# An antibody Fv against 4-hydroxybenzoyl-CoA thioesterase

The target is 4-hydroxybenzoyl-CoA thioesterase from Pseudomonadota: MENAGVETLRGVVHPWFCDSMGHMSVQHQMPLLDNAVYHLLGEFGPVTEVVGDRRLGWADVRHEIQYLHELVAGDLLVLRSGLVSVGRSSLRHRTAMVRRSDGRVCTIMEGVTVRFDLDARVSIPLTDEHRARAAGLMLPSLPQSQ

The starting Fv, numbered sequentially along each chain: VH: EVKLLESGPGLVQPSQTLSLTCTVSGFSFEFYADSWVRQPPGKGLEWIAAIHYDGSTSYNSALKSRLSINRDTSKSQVFLKMNSLQTEDTAIYFCTRLQLPWAVYYWGPGTMVTVSS VL: DIQMTQSPPSLSASLGDKVTITCQASQDVKIFLAWYQQKPGKAPRQLIRYASTLDLGTPSRFSGSGSGRDFSFSISNVASEDIASYYCLQFDSGQTFGAGTKLEIK

Folding the sequences together gives this model.
């Protein structure tokens, strides 16, 4: 039924998150965005796991962030995350930070994260199980009209 | 998947009030806005009005004095009223849903409204 | 209301050409801009959301760019199935369509 990613976090803009202009600072947005990515990766199983004698995880490669609307103390936040594409070892993903009062998309982050061998410190291919789970996390296609 | 279906009178006379209904079905996430958009024959698209998931409304300022958008969430229906119809209001009227946060638009097939004597 | 100035109002292209359509907003709409294709007698179909993001069903020969007030939409390698009208839509504050661009193949 649902093909629009997953809710990855809820939060609130506390007064101490705000800068001298009264707006939520980038410094305080990043922890929420990072937590959301962890919850997205959790859809693939434990974020860190041991297979045989190897420790496997994920490594972030790139983030691009757009700040679209200002957030102020007292705003309630809903974060949703989904996938844009799936590569050999990589996930390209997006997270939207939504102000709950009016549904405004206030921040969008696009990131690239790779499956990673934590001991050898190299990227490794996604498994078929990862790809099967990813299918349910892809951002929606255009709707059929008429 | 969201589906929308418009219903309306087809033919109306000038000075009368247009009443349109959009029936929405299918799964939808928390954040959306439902709109009416019209297209006169051979012309472009014109957004008319929207009602958001929280019930707040917005209107095309050129038409606002004649418009009312409402909904019945228990029946998944959105309503448009337009007063004081003129022949220039002849158009196909579409119902749309903007699904956030990914900005996916769903469109109904549209319903033709002809305003003539 | 935000005004959207779309140009050109019509285009005539040969198969294989690259064409570009522009939209200019009367105020900053960030990335809250979509591009639509409409074939005669059909409802519009969204091709691009958030100014540059192609939906999965949109061929890669379509592209969008821009932010703020100035936006571009391009079709590379124009094909016969691309005969349609194209519209931009801002959805930052209310919603406003551009006047449209009719694409014909000569």

All structures and changes in binding described here are computed predictions, and none has been checked by experiment.

## CDR-H1 and CDR-L2

The first mutant pairs VH F27Y with VL D55N. VH F27 has no stable target contact, and VL D55 only grazes the target's L142. The pair is predicted to bind much more weakly than the starting design, which remains the running best. The mutant cannot be placed reliably on the target, and such sparse starting contacts do not explain why.

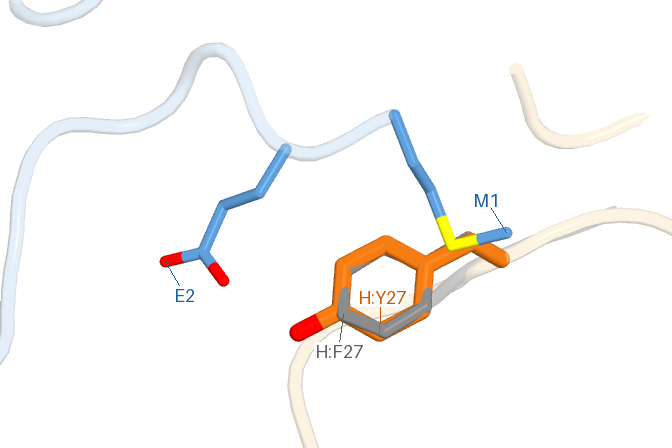
VH F27Y, overlaid on the earlier pose near target M1 and E2, with the old side chain gray, the new one orange and the target blue. The close-ups each come from a single predicted structure, whose polar contacts are dashed; the description keeps to bonds found in a majority of the models.

Next come VH F29G, VL Y50F and VL T53S. VH F29 lies against the target's A4 and R80, VL Y50 rests on I108, and VL T53 hydrogen-bonds to R94. This mutant is predicted to bind more tightly and becomes the running best. VL F50 and S53 keep their partners, so those contacts apparently need neither the tyrosine hydroxyl nor the threonine methyl. VH G29 loses its contacts, while VH Y53 loses its hydrogen bonds to the backbone of target R100 and G103. Glycine may let CDR-H1 relax, but the contacts offer no reason for the gain.

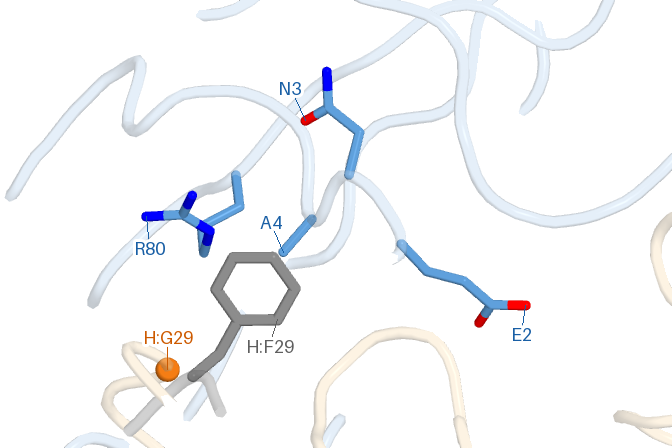
VH F29G with target E2, N3, A4 and R80.

## Side chains facing the target's H69 and V98

VH H52R alters a residue with no lasting target contact, and its companion VL F32I replaces a ring lying against the target's L68, H69 and V105. Together they are computed to be unfavorable and are dropped. VH R52 finds no partner and VL I32 only brushes H69, although VH Y53 recovers its hydrogen bonds. Losing the ring's broad face is a plausible cause, though the arginine may contribute.

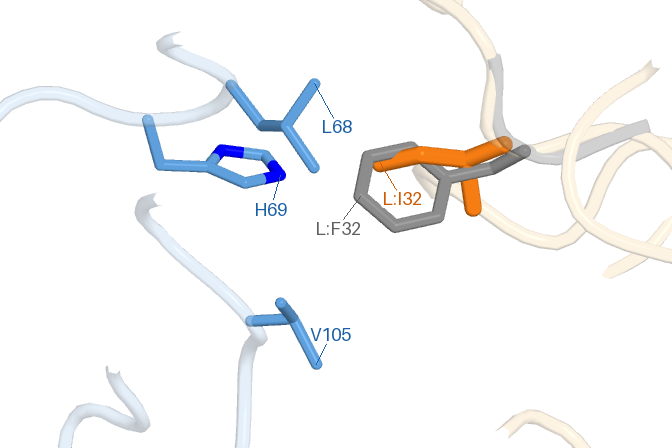
VL F32I with target L68, H69 and V105.

VH F31L replaces a phenylalanine nestled among the target's V78, V98, R100 and G103. Predicted binding is much weaker, so phenylalanine stays. Leucine keeps only a glancing contact with V98. It is hydrophobic too, but probably too short to span this patch.

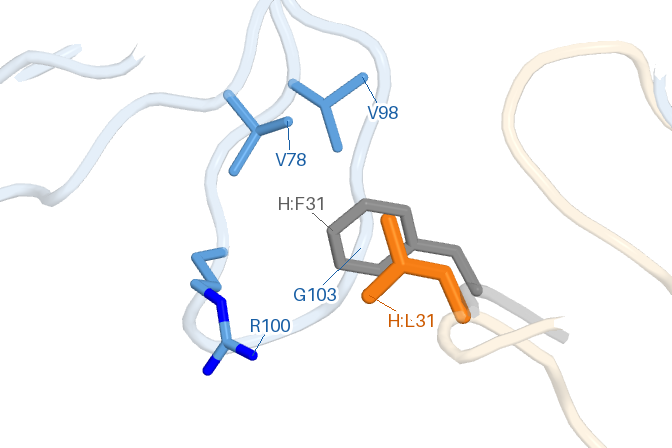
VH F31L with target V78, V98, R100 and G103.

## CDR-H3 and the light-chain loops

VH Q99E puts a charge on a CDR-H3 residue that only skims the target's A4. Predicted binding is essentially unchanged, and the running best stands. The glutamate brushes target M1 and N3 without forming a salt bridge, so its charge seems to add little.

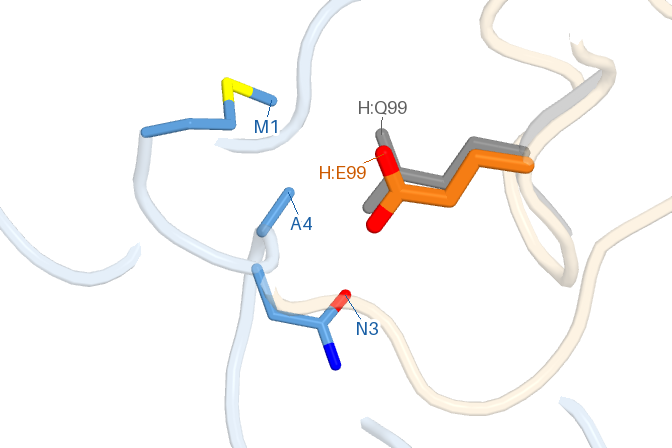
VH Q99E with target M1, N3 and A4.

Another mutant combines VH V104D, VL I31P and VL R49N. VH V104 sits against the target's P140, VL I31 touches Q66 and L68, and the framework residue VL R49 hydrogen-bonds to the P140 backbone. The combination is computed to be strongly unfavorable and is discarded. No dependable binding position emerges. A carboxylate on a nonpolar contact, a proline constraining CDR-L1 and a shortened hydrogen-bond donor could each be responsible.

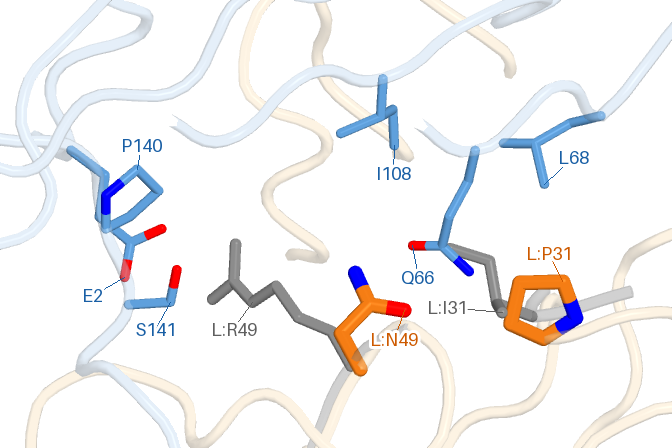
VL I31P and R49N, overlaid on the earlier pose, with target Q66, L68, P140 and S141.

VL L54N and L56G remove two leucines from CDR-L2; the first has no persistent target contact and the second just reaches the target's S141. The mutant is predicted to bind more tightly, and both replacements join the running best. VL N54 still has no partner, but VL G56 forms a backbone-to-backbone hydrogen bond with target L142. VL R49 also settles against L142, and VH V104 against P143, while VL S53 loses its hydrogen bond to R94. Removing bulk probably lets the target's C-terminal tail lie closer, though neither replacement is tested alone.

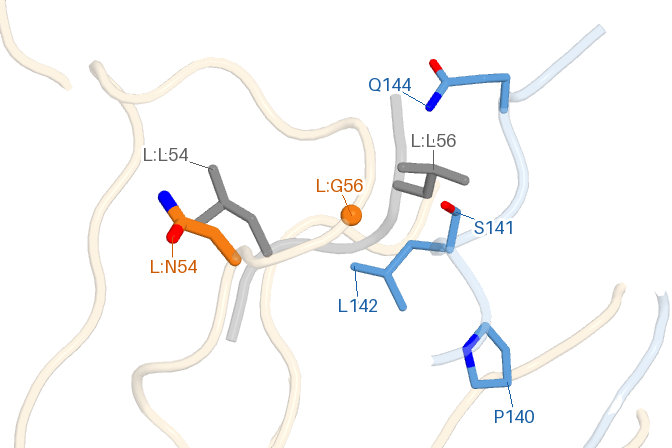
VL L54N and L56G with target P140, S141, L142 and Q144.

VH Q99T is paired with VL D92Y. In the running best, VH Q99 lightly touches the target's N3, A4 and P140. VL D92, in CDR-L3, hydrogen-bonds to H69 and holds R104 through both a salt bridge and a backbone hydrogen bond. Much weaker binding is predicted, and neither replacement is kept. The Fv shifts on the target, and neither new residue makes a stable contact. Since VH position 99 tolerates glutamate, the likelier cause is the loss of the aspartate and its polar network.

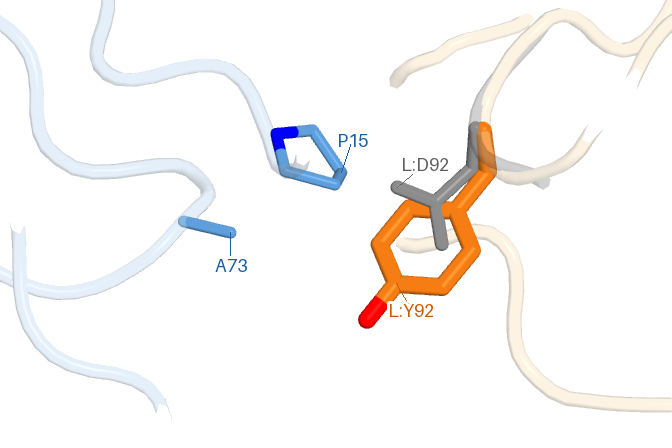
VL D92Y near target P15 and A73, with the old binder overlaid on the new pose.

## The heavy-chain loops and their neighbors

VH Y53V shortens a CDR-H2 side chain that now leans on the target's S101 and D102. The replacement is computed to be favorable and enters the running best. Valine retains only the D102 contact, so added contacts do not explain the gain. A compact side chain may simply fit more easily beside this polar loop.

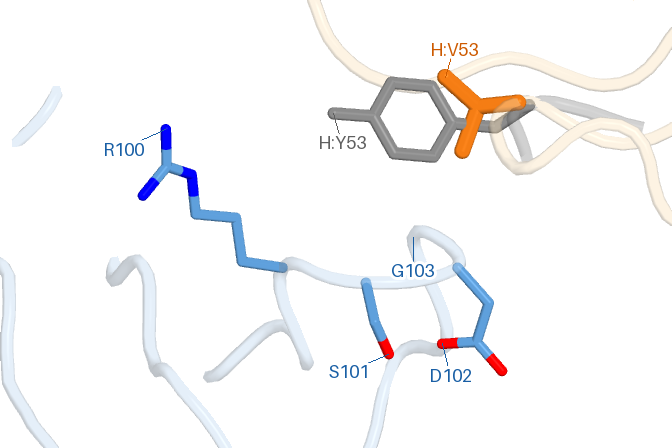
VH Y53V with target R100, S101, D102 and G103.

VH E30Q neutralizes a glutamate that forms a salt bridge with the target's R10 but also lies near the like-charged E7. The mutant is predicted to bind about as well as the running best, which keeps its glutamate. Glutamine makes only light contacts with target N3, E7, R10 and V78. The lost attraction and the relieved repulsion may roughly cancel.

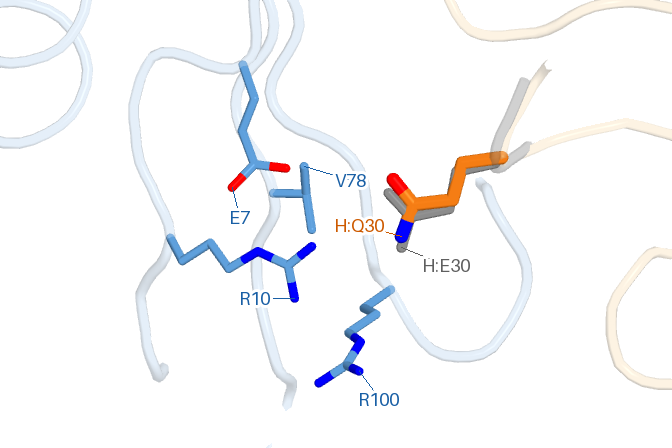
VH E30Q with target E7, R10, V78 and R100.

VH L100V, VH P101L and VL F32Y are made together. VH L100 grazes the target's G103 and V105, VH P101 fits against R80, A96 and V98, and VL F32 covers L68, H69 and V105. The set is computed to be strongly unfavorable and is left behind. VH V100 keeps the light contacts, but VH L101 loses A96. VL Y32 gains hydrogen bonds to target H69 and the V105 backbone, though it no longer packs against V105, and VH E30 loses its salt bridge. The proline may be needed to shape CDR-H3, but the three effects cannot be separated.

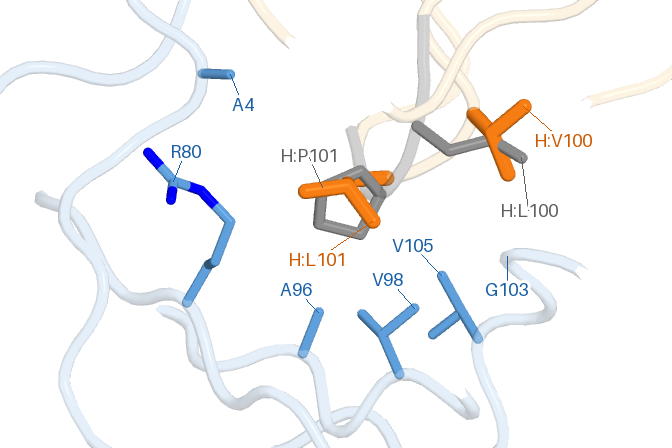
VH L100V and P101L with target R80, A96, V98, G103 and V105.

VH F31L returns, now in the background carrying VH V53 and VL N54 and G56, where the ring still contacts the target's V78, V98, R100 and G103. It is predicted to bind more weakly and is again set aside. Leucine just reaches V98, and the salt bridge from VH E30 to target R10 disappears. The same outcome in two backgrounds suggests that this patch needs the larger ring.

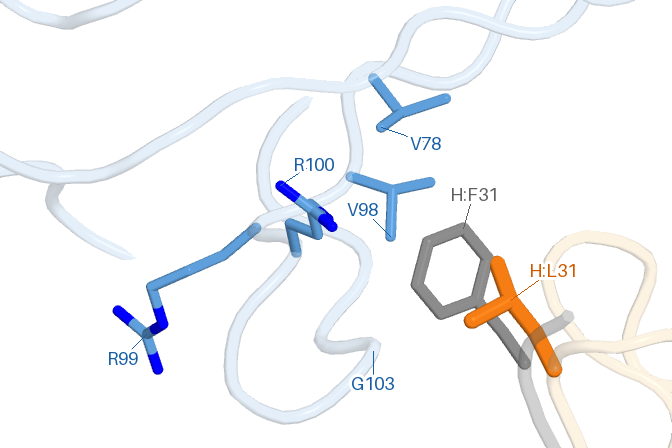
VH F31L with target V78, V98, R99, R100 and G103.

VL S53N changes a CDR-L2 serine that by now only brushes the target's R94. The computed effect is neutral, so serine remains. Asparagine touches R94 just as lightly, suggesting that either small polar residue will do.

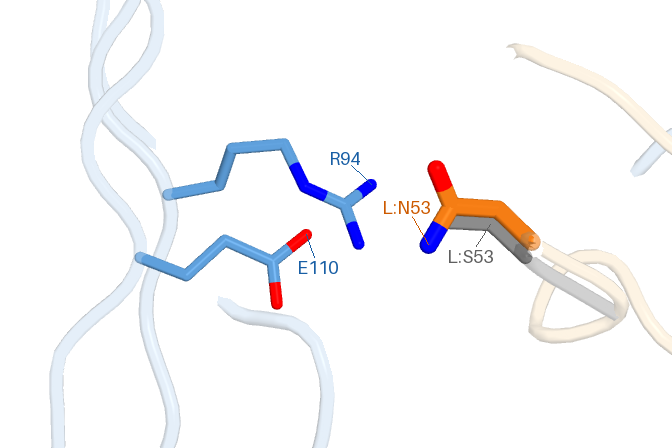
VL S53N with target R94 and E110.

## CDR-H3 against the target's R80 and R94

VH F27L, S28V and W102F form one mutant. VH F27 has no stable partner, and VH S28 grazes the target's M1 and E2. VH W102 hydrogen-bonds to the A4 backbone and lies against A4, R80, S81, R94, A96, L139 and P140. Predicted binding hardly moves, and the running best is retained. VH F102 gives up the hydrogen bond and P140 but keeps the other contacts. VH L27 gains a backbone hydrogen bond to target N3, VH P101 reaches A4, and VH V28 has no stable contact. Phenylalanine appears to do most of the tryptophan's job, though those gains could mask a cost.

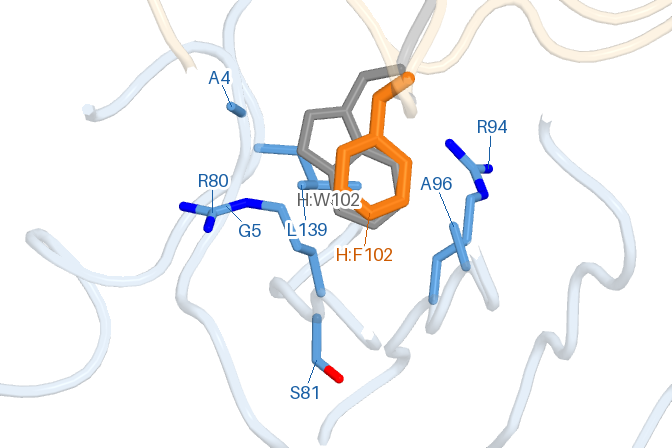
VH W102F with target A4, R80, S81, R94, A96 and L139.

VH W102L replaces the same tryptophan on its own, with all those contacts at stake. This mutant is predicted to bind far more weakly and is not kept. Leucine touches target A4, L139 and P140 but loses the hydrogen bond and the strand residues R80, S81, R94 and A96. Phenylalanine reaches all four, so a large, flat ring is probably what suits this site, where it can lie along the arginine side chains.

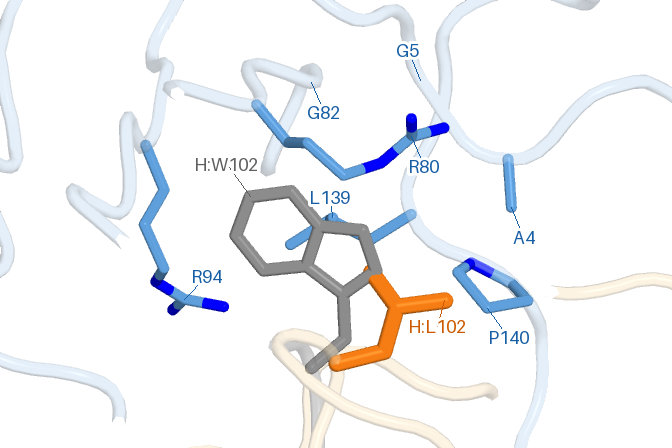
VH W102L with target A4, R80, R94, L139 and P140.

## The whole interface

The best design overall carries VH F29G and Y53V with VL Y50F, T53S, L54N and L56G. It is confidently placed on the target and is predicted to bind much more tightly than the starting Fv.

Its sequence: VH: EVKLLESGPGLVQPSQTLSLTCTVSGFSGEFYADSWVRQPPGKGLEWIAAIHVDGSTSYNSALKSRLSINRDTSKSQVFLKMNSLQTEDTAIYFCTRLQLPWAVYYWGPGTMVTVSS VL: DIQMTQSPPSLSASLGDKVTITCQASQDVKIFLAWYQQKPGKAPRQLIRFASSNDGGTPSRFSGSGSGRDFSFSISNVASEDIASYYCLQFDSGQTFGAGTKLEIK

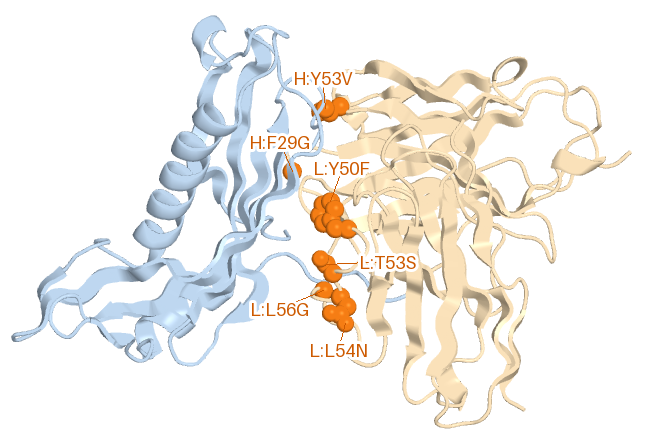
The final complex, with the target pale blue, the binder pale orange and the side chains that differ from the start as orange spheres.

The predictions most clearly favor two aromatic anchors: tryptophan, or perhaps phenylalanine, at VH 102 against the target's R80, R94 and A96, and phenylalanine at VH 31 over V78 and V98. Leucine is best avoided at both. On evidence from combined replacements, they also favor keeping VL D92 for target H69 and R104, VL F32 on L68 and V105, VH P101 on A96, and VH V104 and VL R49 beside P140.

Around these anchors the predictions lean toward less bulk: valine at VH 53 beside target D102 and, less certainly, glycine at VH 29 and at VL 56, where the backbone pairs with target L142. VH 30, VH 99 and VL 53 tolerate conservative polar replacements. The predictions give no support to trading a well-fitted ring or the VL D92 salt bridge for other contacts.